# Designing a minibinder against a HicA family toxin

The target is a HicA family addiction module toxin from Enterobacterales: MFLKKLTPLKYDEVIRGLKKMGFEIKPKTGTSHEQWVLKNSKGKWVVTVDKHHAPFSRDLIKSMAKQAGLKDRHFHALCRGDATLEDIGFQIIS

The starting design is a 72-residue minibinder: QLPYFNYQPQYEELRRQLGGREPTRPEFRRYLQRFAREQRRLNRRRGSRDLDRWLRIEEAVAGEVVEHWFED

Predicted starting complex, target first:
Amino acid sequence: MFLKKLTPLKYDEVIRGLKKMGFEIKPKTGTSHEQWVLKNSKGKWVVTVDKHHAPFSRDLIKSMAKQAGLKDRHFHALCRGDATLEDIGFQIIS
Amino acid sequence: QLPYFNYQPQYEELRRQLGGREPTRPEFRRYLQRFAREQRRLNRRRGSRDLDRWLRIEEAVAGEVVEHWFED
Repeated sequence: MFLKKLTPLKYDEVIRGLKKMGFEIKPKTGTSHEQWVLKNSKGKWVVTVDKHHAPFSRDLIKSMAKQAGLKDRHFHALCRGDATLEDIGFQIIS
Repeated sequence: QLPYFNYQPQYEELRRQLGGREPTRPEFRRYLQRFAREQRRLNRRRGSRDLDRWLRIEEAVAGEVVEHWFED
């Protein structure tokens, strides 16, 4: 995990990570991009996912991680299934 | 030096610029669009095509993001 290269992420891997964090997809009309939203007592987060860019390269992984409120490597590991929420110190807040 | 979007800090920065009052939907939308355009100009120095395409999408979807941001 430490110093692990940010290899490309597939669309399904990104969605898996977002769902694990509690993000929910919001309806939108006729586009390839999706808005995934998380709201709780600590704040609001919106992650834009454009499946036409998948597999997502390093710069897009960094962008989505920042939107999700996670470090790049934590987001990447979560999406790949290499780390759990506990491993990255992420707590679900209801 | 933040070429990537994180909407919560962007919202708080806009609030600060407005003297502490809450931004309106049009104000936040325009702010996000301006930020995306500025980041694209800065990105030309870095040369990332993927990031450029992403920032164009962020500019185009700012209205949708803002709608969800203010949605209950």

The site spans target strands carrying His33, Lys44, Val46 and Thr48, and a helix running through Asp59, Leu60, Lys66 and Gln67. The binder lays its third helix across this surface, while its N-terminal loop follows the target helix. All structures and outcomes here come from computation, and nothing is measured in a lab.

1. What does W54N do in the binder's third helix? Predicted affinity decreases sharply. Trp54 rests against the target's Thr48, Leu60, Ser63 and Met64 and hydrogen-bonds to Ser63, whereas the variant cannot be placed reliably. Asparagine is probably too small and polar to cover this partly hydrophobic patch.

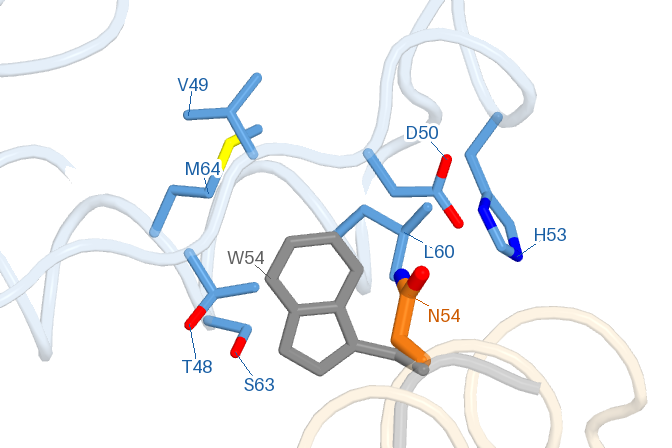
W54N overlaid on the earlier pose near Thr48, Leu60 and Met64, with the old side chain gray, the new one orange and target residues blue. Throughout, dashed lines are the polar contacts of just the one model drawn; a bond that most other predictions lack is treated as absent in the text.

2. How does Y4L fare in the N-terminal loop? It ranks lower than the starting design. Tyr4 hydrogen-bonds to target Asp59 and lies along Lys62, Ser63 and Lys66. Leucine has neither ring nor hydroxyl, which may explain the drop, though its modelled position is too uncertain to tell.

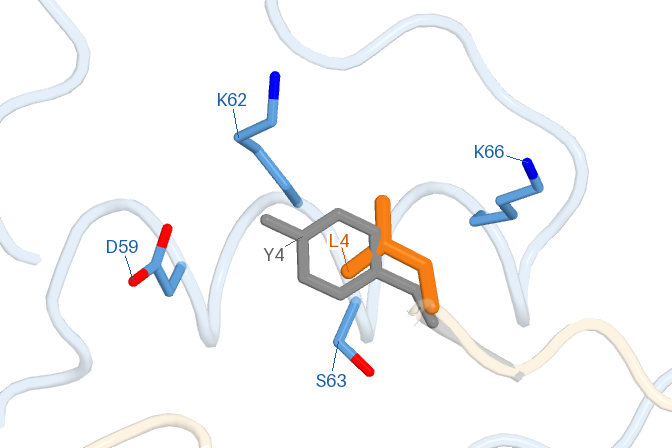
Y4L beside target Asp59, Lys62, Ser63 and Lys66.

3. What if E58Q removes a charge from the third helix? Predicted affinity increases greatly, and this design becomes the current lead. Both side chains hydrogen-bond to target Thr48 and Gln67. A neutral amide plausibly makes those bonds without the cost of pulling a charged group out of water.

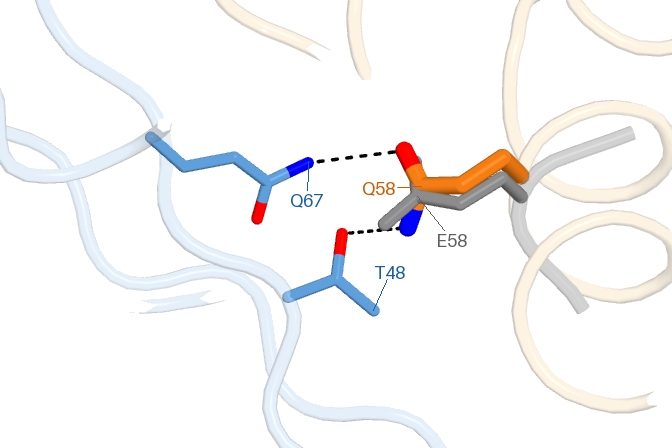
E58Q with target Thr48 and Gln67.

4. How does the binder take another acid-to-amide substitution, D50N? It underperforms the current lead in silico. Asn50 still touches target Leu60 but loses aspartate's hydrogen bond to Ser57, suggesting that the carboxylate is the better partner for that hydroxyl.

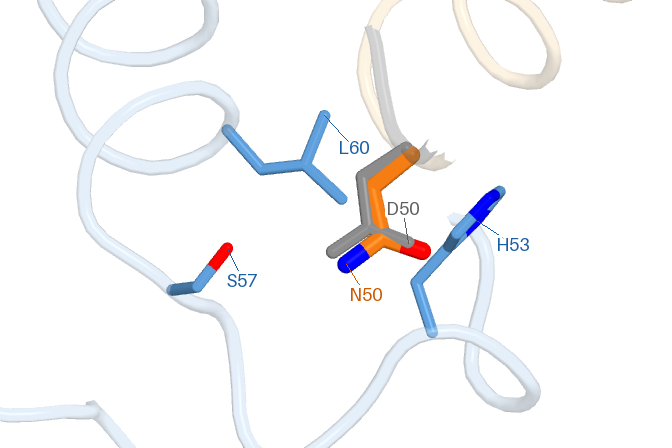
D50N near target His53, Ser57 and Leu60.

5. What comes of a smaller aromatic ring, W54Y? The ranking is essentially unchanged, and tryptophan stays. Tyr54 preserves the packing against target Leu60, Ser63 and Gln67 and adds a hydrogen bond to Gln67. Together with round 1, this suggests that a broad ring matters more than which ring it is.

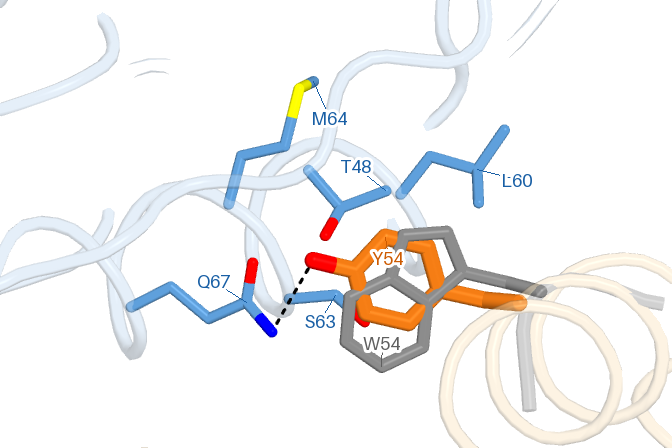
W54Y among target Leu60, Ser63 and Gln67.

6. What happens with W69L, at the end of the third helix? The calculation disfavors it. Trp69 leans on target Lys44 and makes backbone hydrogen bonds to Lys39 and Lys44. Leu69 trades all of these for contact with target Val46, apparently a poor exchange.

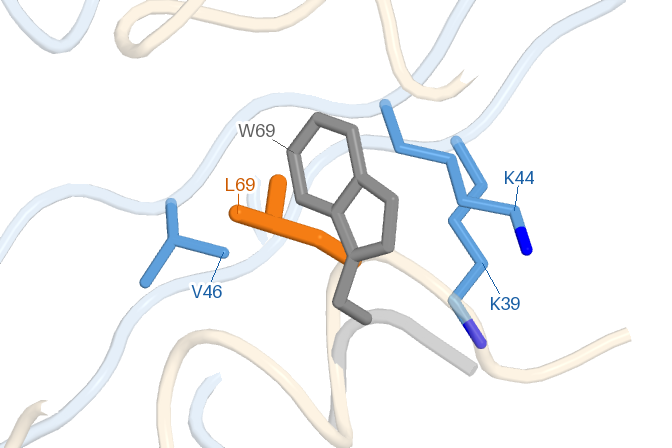
W69L with target Lys39, Lys44 and Val46.

7. How does I57Q, a polar substitution in the same helix, compare? It is expected to reduce affinity. Ile57 sits against the target's His33 and Asp50, while glutamine gains a hydrogen bond to that aspartate and leaves the histidine. Nonpolar contact with the ring seems to be worth more than the new bond.

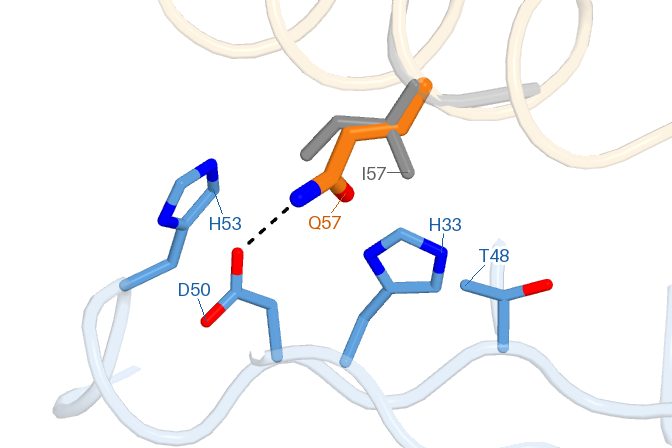
I57Q beside target His33 and Asp50.

8. Does E71N matter in the C-terminal tail? It does, and the variant ranks lower. The backbone hydrogen bond to target Lys39 survives, so the contacts offer no clear explanation. Losing a negative charge near the target's Lys26 and Lys39 is one possible cause.

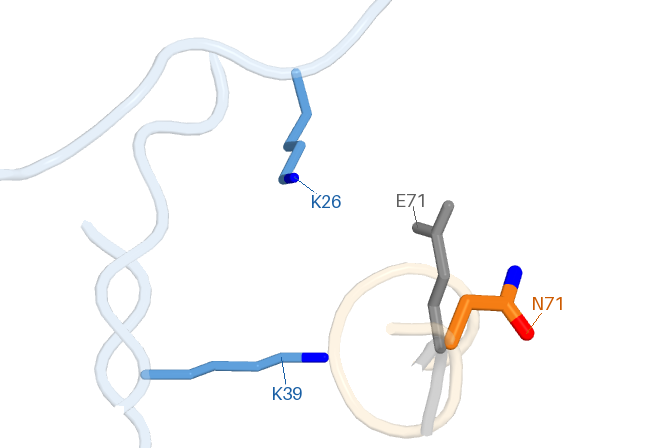
E71N near target Lys26 and Lys39.

9. Back in the N-terminal loop, what does F5Q do? Predicted affinity decreases steeply. Phe5 lies against target Gln67, but Gln5 meets Lys66 instead. The binder's Asn6 and Gln8 also lose their hydrogen bonds to the target backbone, so phenylalanine may hold this whole stretch in position.

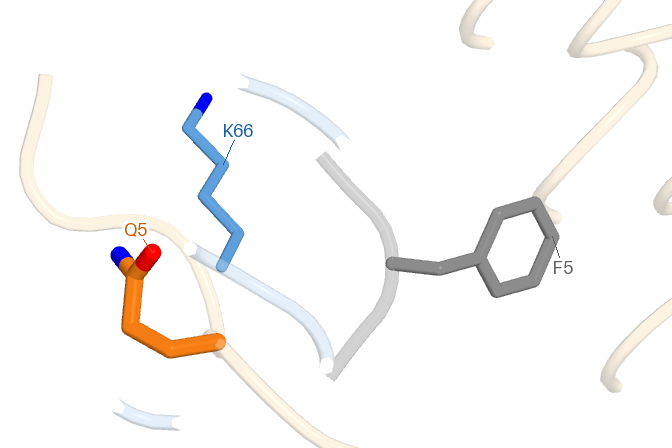
F5Q by target Lys66, with the earlier binder overlaid on the new pose.

10. What about Q39M, in the second helix? It outperforms the current lead in silico and is carried forward. Neither residue touches the target consistently, so the effect is presumably indirect. Elsewhere, binder Val65 and Trp69 gain contact with target Gln35 and Val46, respectively, while some contacts with target Lys66 and Gln67 disappear.

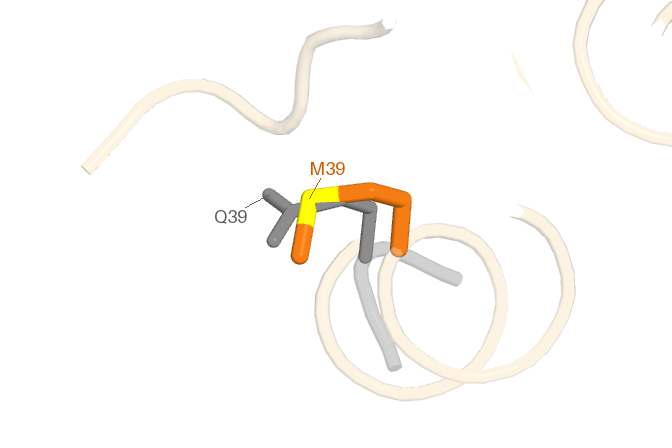
Q39M, with no target residue close enough to draw.

11. How does H68R play out late in the third helix? It is strongly disfavored by the calculation. Arg68 keeps histidine's contact with target Lys26 and its backbone hydrogen bond to Lys39, and even reaches Val37. Placing a positive charge near those lysines may be the problem, and the two contacts gained in round 10 also vanish.

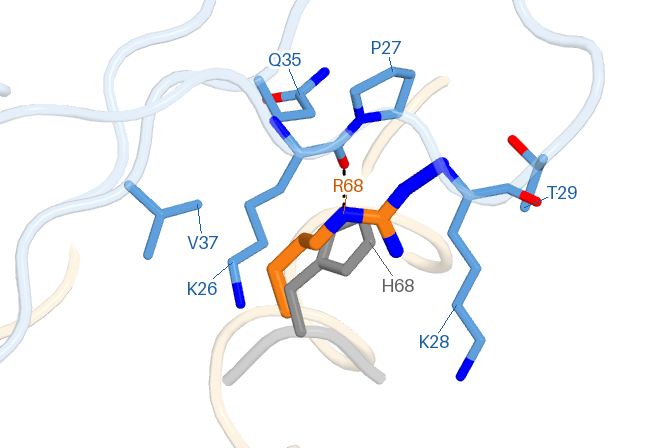
H68R near target Lys26, Gln35 and Val37.

12. What if F5A trims the loop's phenylalanine to a methyl group? The variant ranks far lower. In the current lead, the backbone of Phe5 hydrogen-bonds to target Gln67, whereas Ala5 only grazes Lys66. As in round 9, the ring appears to help set the loop's path.

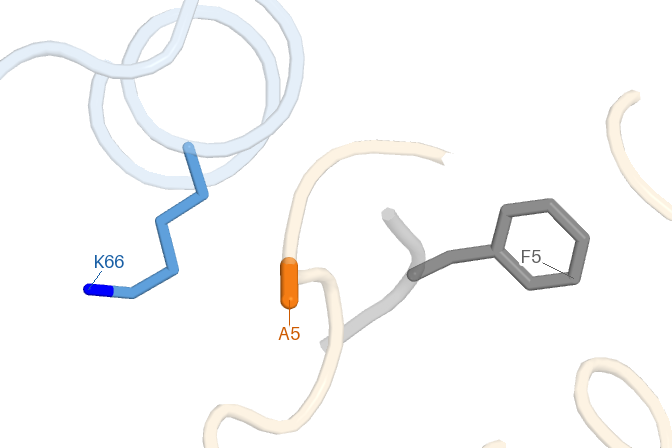
F5A by target Lys66, with the earlier binder superimposed on the new pose.

13. With Met39 in place, what does the reversal Q58E do? Predicted affinity decreases by a wide margin. Gln58 now touches and hydrogen-bonds to target Thr48, while glutamate bonds to both Thr48 and Gln67. An extra partner does not rescue the acid, supporting the idea that charge is costly here.

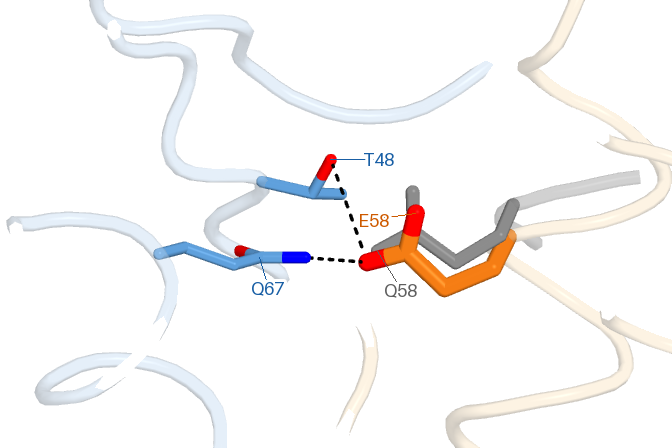
Q58E with target Thr48 and Gln67.

14. How does a larger ring, H68W, fare? It is favored by the calculation and joins the current lead. Where histidine packs only against target Lys26, tryptophan also covers Val37, Leu38, Lys39, Lys44 and Val46, keeping the backbone bond to Lys39. Unlike arginine, it offers a wide, uncharged face, which likely suits these nonpolar residues and the lysines' hydrocarbon stems.

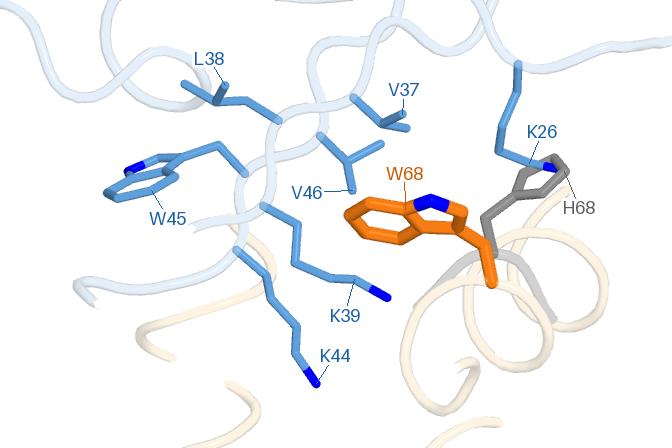
H68W among target Lys26, Val37, Leu38, Lys39, Lys44 and Val46.

15. What follows when N6Q lengthens a loop side chain? Predicted affinity holds about level, so Asn6 remains. Both amides hydrogen-bond to the backbone of target Lys66, and glutamine's added contact with that residue brings no evident benefit.

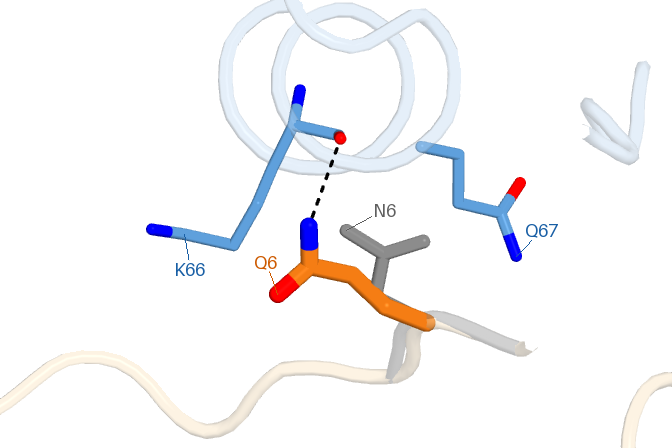
N6Q beside target Lys66 and Gln67.

16. Next to the new tryptophan, how does W69M do? It underperforms badly in silico. Met69 retains the backbone hydrogen bond to target Lys44 but no longer nestles against that residue, and several contacts near the binder's N-terminus go too. Leucine also loses the Lys44 packing, which points to a role for the flat ring.

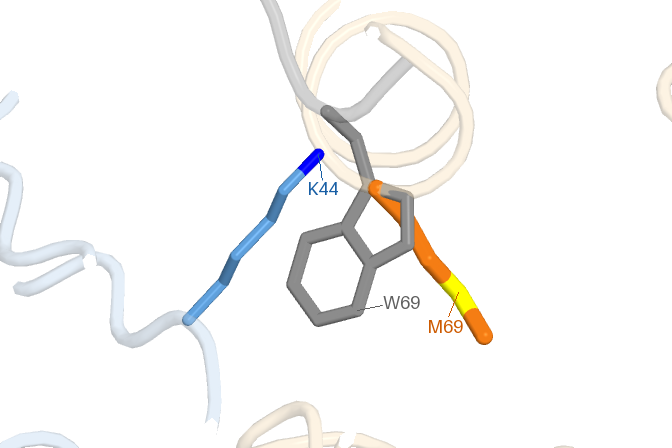
W69M with target Lys44.

17. What is the effect of L2V, near the start of the chain? The two designs rank about equally, and Leu2 is kept. Leucine touches target Asp59 and Lys62, while the shorter valine finds no lasting partner, so these peripheral contacts seem to contribute little.

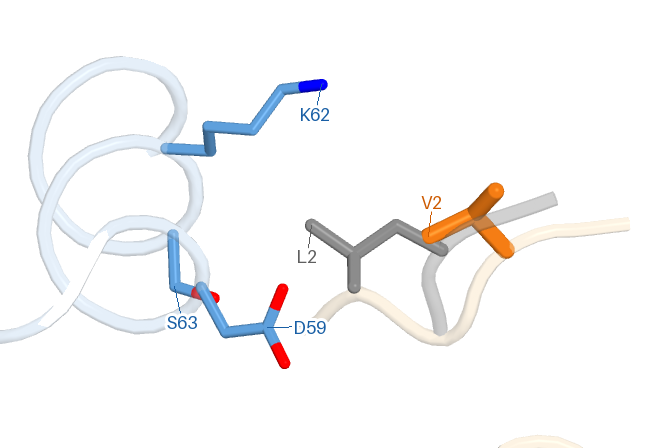
L2V near target Asp59, Lys62 and Ser63.

18. What does neutralizing the third helix's Glu64 with E64Q do? The calculation shows no real preference, and the current lead stands. Glu64 merely brushes target Lys26 and Gln35, and Gln64 brushes only Lys26, so the position is probably too loosely engaged for this change to matter.

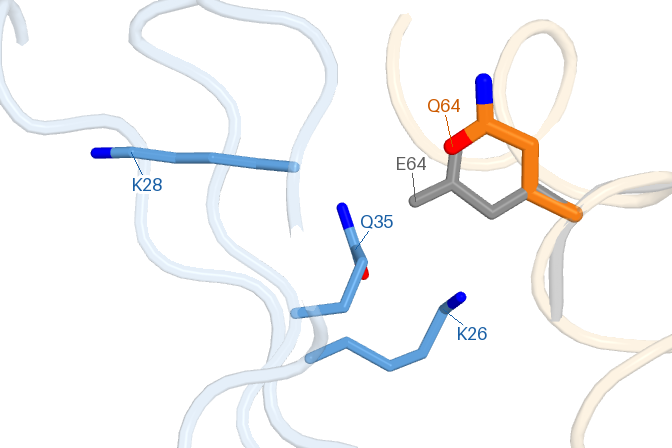
E64Q near target Lys26, Lys28 and Gln35.

The best design overall carries Q39M/E58Q/H68W, ranks far higher than the start and has a confidently predicted interface: QLPYFNYQPQYEELRRQLGGREPTRPEFRRYLQRFAREMRRLNRRRGSRDLDRWLRIQEAVAGEVVEWWFED

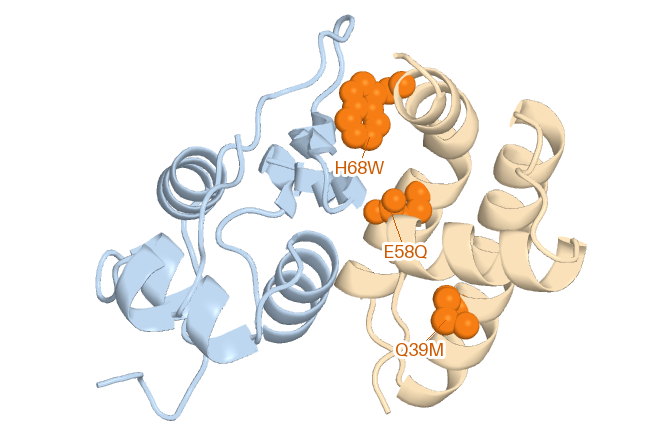
The final complex, with the target pale blue, the binder pale orange and the side chains that differ from the start as orange spheres.

The predictions favor a binder whose third helix carries the interface with large rings. Position 54 takes tryptophan or tyrosine over target Leu60 and Ser63, while positions 68 and 69 do best with tryptophan against the valines and lysines of the target strands. Between them, nonpolar Ile57 is preferred against target His33, and neutral Gln58 against Thr48. In the binder's N-terminal loop, the aromatic Tyr4 and Phe5 are favored, while positions 2 and 6 tolerate conservative substitutions. Binder Met39 is expected to enhance affinity without steady contact of its own.

The computed preferences for charge are local. They favor keeping the binder's Asp50 by target Ser57 and its Glu71 near the target lysines, but avoiding an acid at binder position 58 or arginine at 68. They also argue against replacing the interface rings with aliphatic or small polar side chains, and against giving up packing just to add a hydrogen bond.